Antibody mutations against UPF0292 protein AF_0905

The target is UPF0292 protein AF_0905 from Archaeoglobus fulgidus.

Target sequence: MEDYKPFFEAIDELKEKSENGWVVVVEGKKDVRSLRAIGVSGEIVVFTGYASTADTLKDRKVIILTDSDAKGMEIEKGLVEALKTYGKIPDVEIKRKIFSNVRKEISKVEEISAFYEKISGIEL

Starting antibody Fv, numbered sequentially along each chain: VH: EVQLVQSGAEVKKPGSSVKVSCKASGGTFSDYAISWVRQAPGQGLEWMGRIIPIFGDANYAQKFQGRVTITADESTSTAYMELSSLRSEDTAVYYCARESYYRSSGYYFDYWGQGTLVTVSS VL: NFMLTQPHSVSESPGKTVTISCTRSSGSIADNYVKWYQQRPGSAPTTVIYEDNQRPSGVPDRFSGSIDSSSNSASLTISGLKTEDEADYYCQSYDSSTYHWVFGGGTKLTVL

A model of the two together, with the target as the first chain:
């Protein structure tokens, strides 16, 4: 059995920051539904493009939670660069913590809720 | 309405270069990557490379590395593809296409330019 | 670094159903989403399927996409064929190891 403690701790950190005004950026509506299912209650913004998304978020505390695959990393890199122009440093570490020990099982944010239910035994 | 308008057809001699432009309108240029795809007569689509204008970095297919340069000018919302050391087999229609985010898997090509025919003949 | 192989041509009668395959040579077809493009003669391609099985707005529901992990392939299925569906069809996927887009060789669909 894999040690999933770091995964659950990262999910708890995500939920806590979301409750405290951090905005979570995701790639799509399925990601929003997945995060709501595990109890992320704060604002979630869907990526609509580098400049447009960064402009929406320029005065906010931001967590970038794109997929843990090549495209998701590319979107993350571009958002980090775009937010730099406003002097903002988004949190990219929660994503690393969530996926670091589970990358063999899941790589997409939309998969988090089903995986969480599977390994916790909690029906969501 | 998003549109990608390319420069007109060109006739080139072998050994020369061509620079094709792709002007985007109806959207935020710095939101998207622009890819270049070519199609030789009677052949399939061949991806050449792309640029993400907000980075300024381009990424090229191995086949074209060293001969292609892709750039973007954010102030004019225009991407450019320059192919050097032209050969007769470079005769093709050259398309630009916008990679637009829609789902968690990244971009797909949601809008295409009309194509630019480049003919390389002696 | 992989290739996507499609049949060169397929044909079928109006009203019938056709399936176009797209087989990945190495790595798993499920590693990256598959897109499908339609290209009519003299025109730029347009997207008919993205994310394996999703349709852009305006694409009829008779176009569908699927993945078969056992054959390491994607499929585009067009039911209720119309003469206007006669076109070239290309699958496309992303090569995560090189950050490159890969197109299939294309399939010419003839509607008899």
């Amino acid at each position: 059995m894999e040690d999933y403690k770091p995964f659950f701790e990262a999910i708890d950190e995500l939920k806590e920051k979301s409750e405290n005004g951090w905005v979570v950026v995701v790639e799509g509506k399925k990601d929003v539904r997945s995060l709501r299912a595990i109890g992320v209650s704060g604002e979630i913004v869907v990526f609509t493009g580098y400049a447009s998304t960064a402009d929406t978020l320029k005065d906010r505390k931001v967590i970038i939670l794109t997929d843990s695959d090549a495209k998701g990393m590319e979107i993350e890199k571009g958002l980090v660069e775009a937010l730099k122009t406003y002097g903002k440093i988004p949190d990219v570490e929660i994503k690393r913590k969530i996926f670091s020990n589970v990358r063999k099982e899941i790589s997409k944010v939309e998969e988090i809720s089903a995986f969480y239910e599977k390994i916790s035994g909690i029906e969501l | 309405e998003v549109q990608l308008v390319q420069s007109g057809a060109e006739v080139k001699k072998p050994g020369s270069s061509v620079k094709v432009s792709c002007k985007a309108s109806g959207g935020t240029f710095s939101d998207y990557a622009i890819s270049w795809v070519r199609q030789a007569p009677g052949q399939g689509l061949e991806w050449m490379g792309r640029i993400i204008p907000i980075f300024g970095d381009a990424n090229y297919a191995q086949k074209f590395q060293g001969r292609v340069t892709i750039t973007a000018d954010e102030s004019t919302s225009t991407a450019y593809m320059e192919l050097s050391s032209l050969r007769s087999e470079d005769t093709a229609v050259y398309y630009c296409a916008r990679e637009s985010y829609y789902r968690s898997s990244g971009y797909y090509f949601d809008y295409w330019g009309q194509g630019t025919l480049v003919t390389v003949s002696s | 670094n992989f290739m996507l192989t499609q049949p060169h041509s397929v044909s079928e009668s109006p009203g019938k159903t056709v399936t176009i395959s797209c087989t990945r040579s190495s790595g798993s077809i499920a590693d990256n989403y598959v897109k499908w493009y339609q290209q009519r003669p003299g025109s730029a391609p347009t997207t008919v399927i993205y994310e394996d099985n999703q349709r852009p707005s305006g694409v009829p529901d008779r176009f569908s996409g699927s993945i078969d992990s056992s054959s390491n392939s994607a499929s585009l299925t067009i039911s209720g064929l119309k003469t206007e569906d006669e076109a070239d069809y290309y699958c496309q996927s992303y090569d995560s190891s090189t950050y490159h887009w890969v197109f299939g060789g294309g399939t010419k669909l003839t509607v008899l």

Every structure and binding effect described here is computed, and none has been measured.

1. With the starting antibody as the parent sequence, what do heavy-chain S100G and R103H, both in CDR-H3, do to computed binding? Result: It stays just as poor. The mutations remove a hydroxyl and trade a long, positive side chain for a mostly neutral ring. Neither antibody settles into a reliable position on the target, so there are no contacts to compare. The parent sequence is kept.

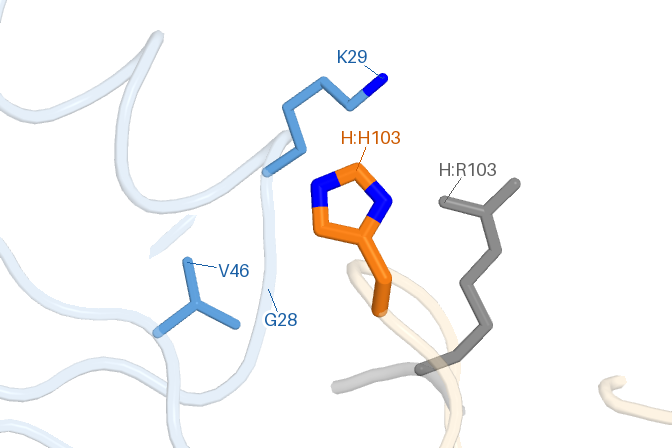
Heavy-chain R103H near target G28, K29 and V46, with the parent overlaid on the mutant's pose, the old side chain in gray, the new one in orange and target residues in blue. These views use one predicted model apiece and draw its polar contacts as dashes; the text follows the consensus of the predictions, so the two can differ.

2. What happens when CDR-H3 takes heavy-chain S104G and S105T? Result: Computed binding goes up. Glycine frees the backbone and threonine adds a methyl branch, but the placement on the target remains uncertain, so contacts cannot explain the gain or assign it to either mutation. This mutant becomes the parent sequence.

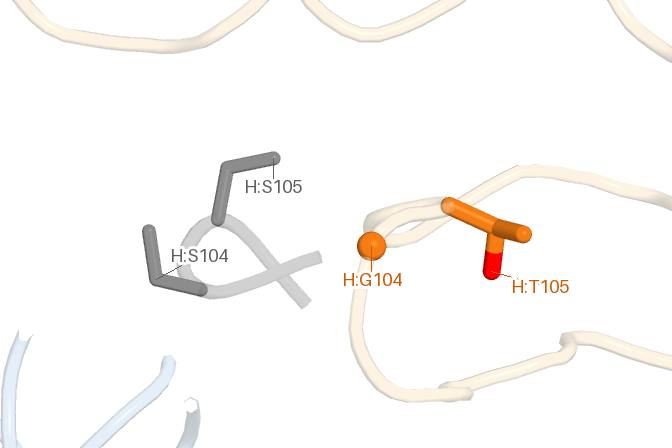
Heavy-chain S104G and S105T, with the parent overlaid on the mutant's pose and no target residue near enough to draw.

3. How does a mutant with heavy-chain G104D and T105S compare? Result: Computed binding is about the same. Heavy-chain D104 rests against target G28 and K29 and hydrogen-bonds to the K29 backbone, while S105 makes no lasting contact. The parent offers no dependable pose for comparison, and neither mutation is kept.

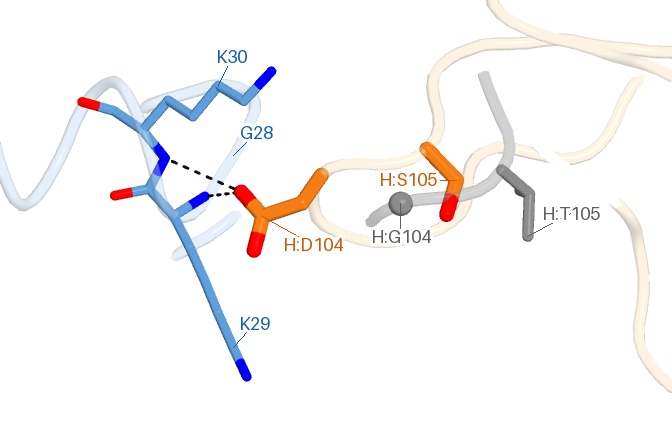
Heavy-chain G104D and T105S with target G28, K29 and K30.

4. What is the effect of combining heavy-chain R103D, G104S and T105R? Result: Computed binding goes down. These mutations reverse one CDR-H3 charge, replace the glycine and add a positive charge further along. Neither antibody is placed with confidence, which leaves the cause open. The parent sequence stays.

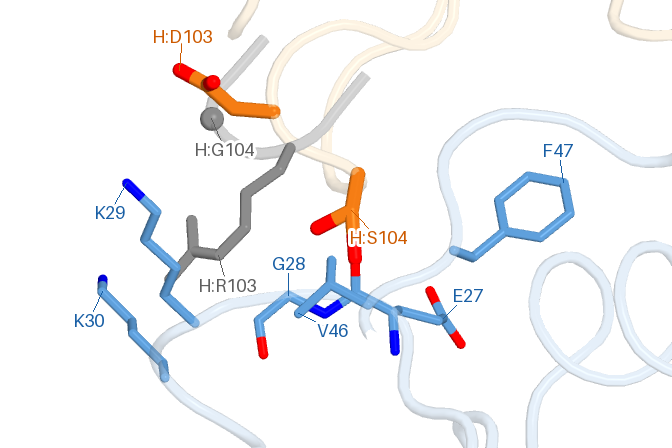
Heavy-chain R103D and G104S with target E27, G28, K29, K30, V46 and F47.

5. Which way, if any, does heavy-chain Y101I in CDR-H3 move computed binding? Result: It goes down. Isoleucine lacks tyrosine's ring and hydroxyl, so one or both probably matter here, although neither model is certain enough to show how. Y101 is retained.

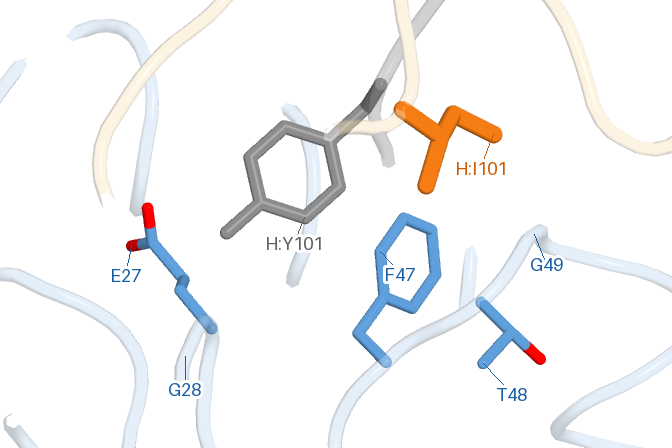
Heavy-chain Y101I with target E27, G28, F47, T48 and G49.

6. What does heavy-chain A33H do in CDR-H1? Result: Computed binding goes up sharply. The alanine version has no well-defined pose, whereas heavy-chain H33 lies against Y50, in a target helix, and hydrogen-bonds to it. A polar ring can offer a tyrosine both a flat surface and a bonding partner, which plausibly anchors the antibody. The mutation is carried forward.

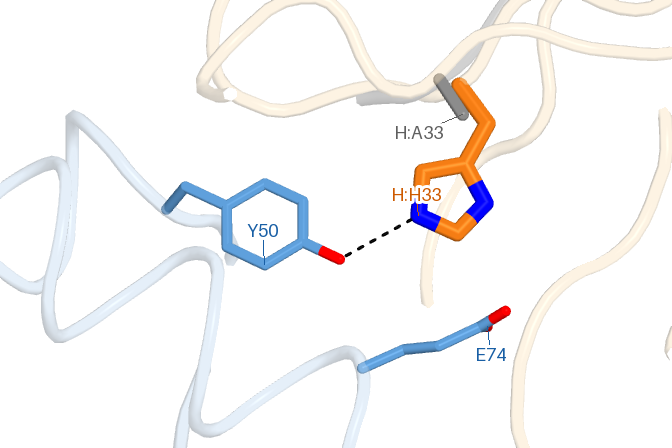
Heavy-chain A33H with target Y50 and E74.

7. How does computed binding respond to heavy-chain T105W in CDR-H3? Result: It hardly moves. The threonine only grazes target K71, and the tryptophan finds no stable partner, suggesting that its bulk goes unused. Light-chain Y94 gains a hydrogen bond to target E74 and light-chain Y99 leans on the same residue, without a net benefit. T105 stays.

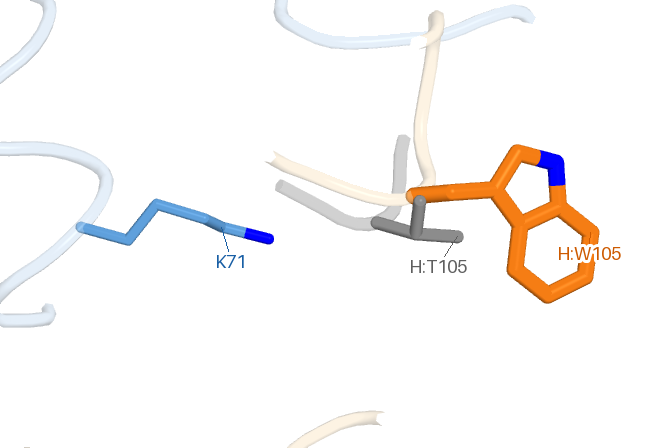
Heavy-chain T105W with target K71.

8. What follows from heavy-chain H33A in CDR-H1 together with G104P and T105S in CDR-H3? Result: Computed binding goes down steeply. The pose becomes uncertain again. In the parent, heavy-chain H33 holds target Y50, heavy-chain G104 forms a backbone-to-backbone hydrogen bond with target E27, and heavy-chain T105 brushes target K71. Given mutant 6, losing the histidine is a likely cause. Proline, which is rigid and lacks a backbone NH, may add to the damage, but its share cannot be separated. The mutant is dropped.

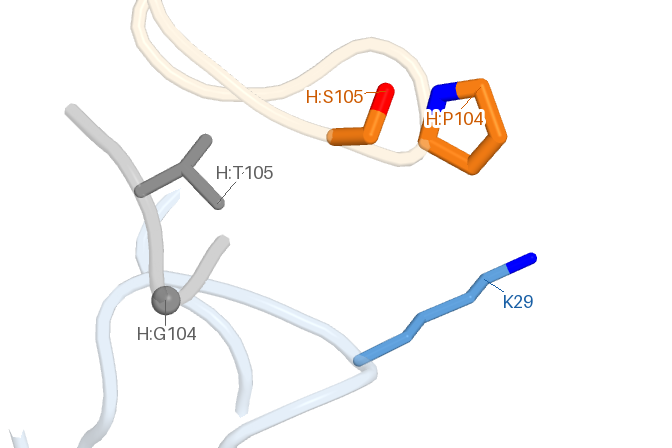
Heavy-chain G104P and T105S near target K29, with the parent overlaid on the mutant's pose.

9. How does the antibody fare with heavy-chain Y107W in CDR-H3 and light-chain N32D in CDR-L1? Result: Computed binding goes up by a large margin. Heavy-chain Y107 hydrogen-bonds to target Y50, while W107 instead packs against both F47 and Y50, an aromatic patch that may suit its broader ring. Light-chain N32 has no consistent contact, but the negatively charged D32 forms a salt bridge with target K71. Either mutation or both could account for the gain, and both enter the parent sequence.

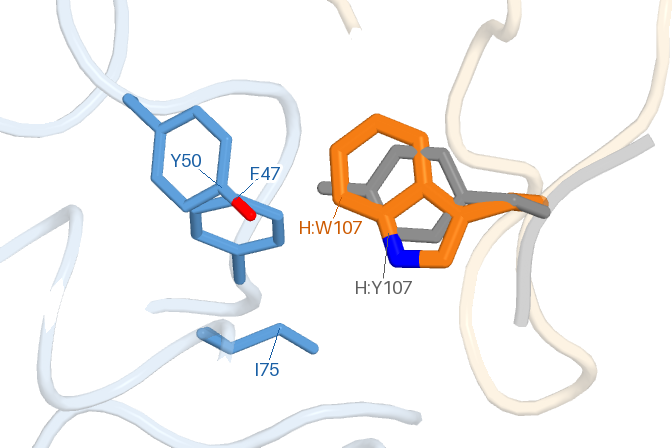
Heavy-chain Y107W with target F47, Y50 and I75.

10. What do heavy-chain T105R and G106D do in CDR-H3? Result: They leave computed binding roughly level. Both old residues only skim target K71. Heavy-chain R105 forms salt bridges with target E27, D31, D67 and E110 and a backbone hydrogen bond to K71, but sits near the target's positive K108. Heavy-chain D106 pairs with target K71, and heavy-chain W107 now touches that lysine. Meanwhile, light-chain D32 and Y94 lose their hold on K71, and heavy-chain G104 loses its bond to target E27. Gains and losses appear to cancel, and the parent sequence stands.

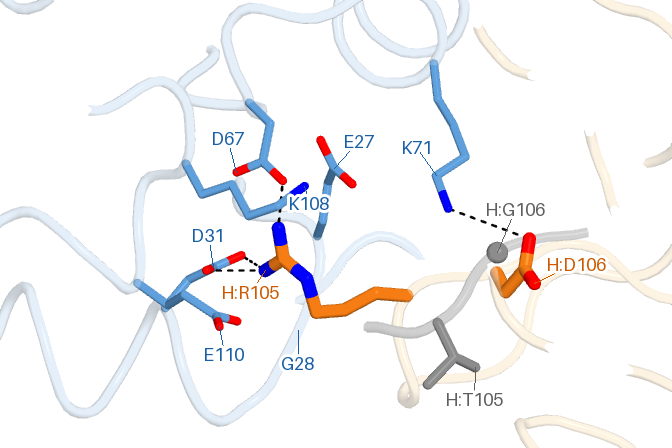
Heavy-chain T105R and G106D with target E27, D31, D67, K71, K108 and E110.

11. What is the outcome of heavy-chain F55Y in CDR-H2? Result: Computed binding is essentially unchanged. Either ring lies along target helix residues K77, G78 and E81, so the hydroxyl seems to add little. Elsewhere, heavy-chain Y101 reaches target T48, and heavy-chain W107 and light-chain Y99 reach target K71. Against that, heavy-chain R50 and I52 let go of target E74, and heavy-chain I54 leaves target G78. The parent sequence is kept.

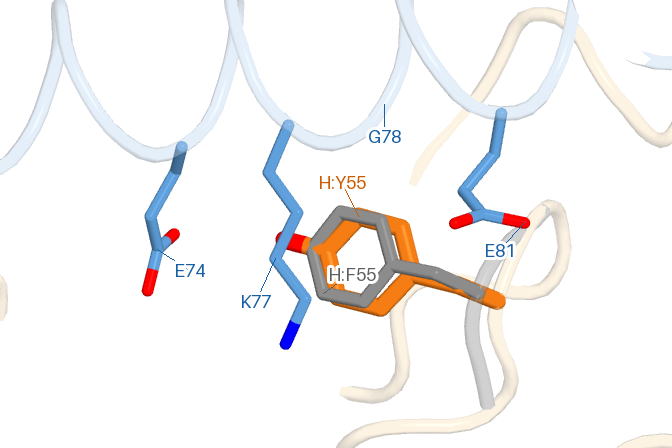
Heavy-chain F55Y with target E74, K77, G78 and E81.

12. How does light-chain H100G in CDR-L3 affect computed binding? Result: It holds about steady. Neither residue keeps contact with the target, which may be why the side chain is dispensable. Light-chain Y94 trades packing against target K71 for a hydrogen bond to E74, and heavy-chain I52 slips off E74. The parent sequence remains as it is.

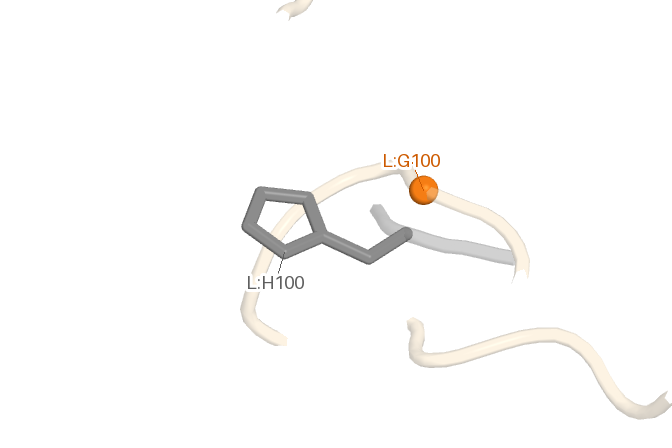
Light-chain H100G, with no target residue near enough to draw.

13. What happens with heavy-chain G104R in CDR-H3? Result: Computed binding goes down. The glycine's backbone bond to target E27 gives way to an arginine close to the target's positive K29 and R33. Repulsion is a reasonable explanation, consistent with aspartate being tolerated in mutant 3, though lost flexibility may contribute. Heavy-chain R50 also loses its salt bridge to target E74, and heavy-chain F55 leaves target E81. New packing against target T48 and K71 does not compensate, nor does heavy-chain R103 moving away from K29. G104 is retained.

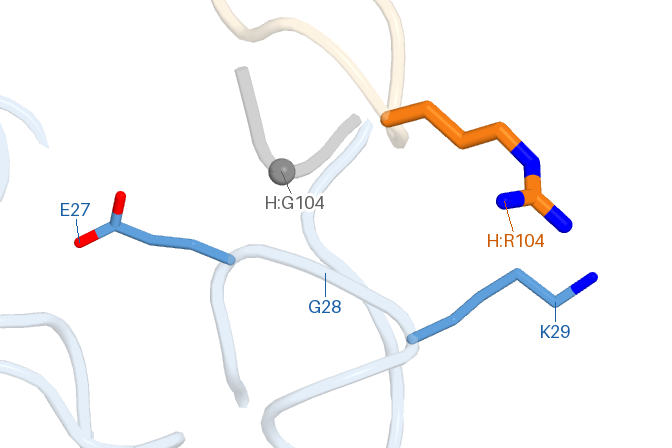
Heavy-chain G104R with target E27, G28 and K29.

14. What comes of heavy-chain F55Y and N59Y in CDR-H2, combined with light-chain H100G in CDR-L3? Result: Computed binding goes up. Heavy-chain Y55 keeps the phenylalanine's contacts with target K77, G78 and E81. Heavy-chain N59 has only glancing contact with target E74, and neither Y59 nor light-chain position 100 engages the target steadily. Light-chain Y94 gains a hydrogen bond to E74, but so it does in mutants 7 and 12, so the contacts do not explain the rise. F55Y and H100G each do little alone, which points to N59Y or the combination, but N59Y is not tested by itself. All three mutations are kept.

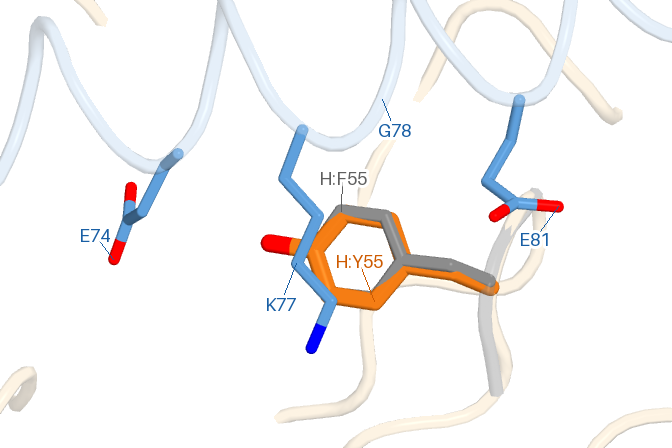
Heavy-chain F55Y beside target E74, K77, G78 and E81.

Mutant 14 is the best design overall, with a confidently modelled interface and computed binding far above that of the start. It carries heavy-chain A33H, F55Y, N59Y, S104G, S105T and Y107W, plus light-chain N32D and H100G.

Final sequence: VH: EVQLVQSGAEVKKPGSSVKVSCKASGGTFSDYHISWVRQAPGQGLEWMGRIIPIYGDAYYAQKFQGRVTITADESTSTAYMELSSLRSEDTAVYYCARESYYRGTGWYFDYWGQGTLVTVSS VL: NFMLTQPHSVSESPGKTVTISCTRSSGSIADDYVKWYQQRPGSAPTTVIYEDNQRPSGVPDRFSGSIDSSSNSASLTISGLKTEDEADYYCQSYDSSTYGWVFGGGTKLTVL

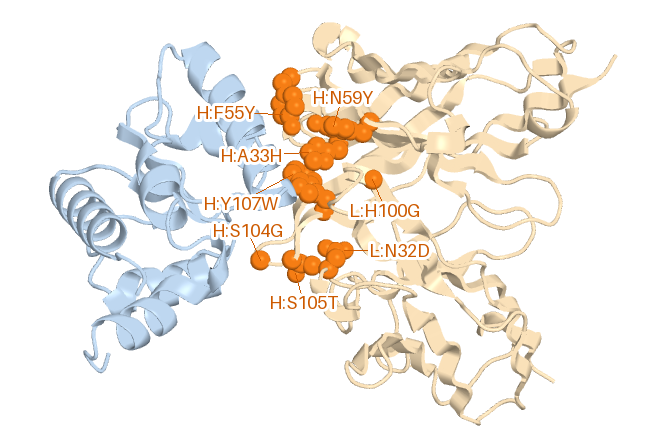
The final complex, with the target in pale blue, the antibody in pale orange and side chains that differ from the start as orange spheres.

The predictions favor a binder that surrounds target Y50 and F47 with rings. The clearest evidence is for histidine at heavy-chain 33 and for tyrosine over isoleucine at heavy-chain 101, where the final model has it against target E27, F47 and I75. Tryptophan at heavy-chain 107 covers the same aromatic patch, though its benefit is seen only together with light-chain N32D. Nearby, the nonpolar heavy-chain I52 and I54 touch Y50, and heavy-chain D31 hydrogen-bonds to the target backbone from Y50 to S52.

Along the target helix from A70 to A82, the favored model pairs opposite charges: light-chain D32 with target K71, heavy-chain R50 with target E74, and heavy-chain D57 with target K77. Light-chain Y94 and Y99 add aromatic packing, as does either phenylalanine or tyrosine at heavy-chain 55. Most of these roles rest on modelled contacts alone.

Beside the target's E27 loop, the predictions favor heavy-chain G104 and T105, which bond through their backbones to target E27 and K71 respectively. They argue against arginine at heavy-chain 104 and against removing the rings at heavy-chain 33 or 101. Extra bulk at heavy-chain 105 brings no predicted gain, and neither do the new salt bridges from 105 and 106 that come at the cost of existing contacts.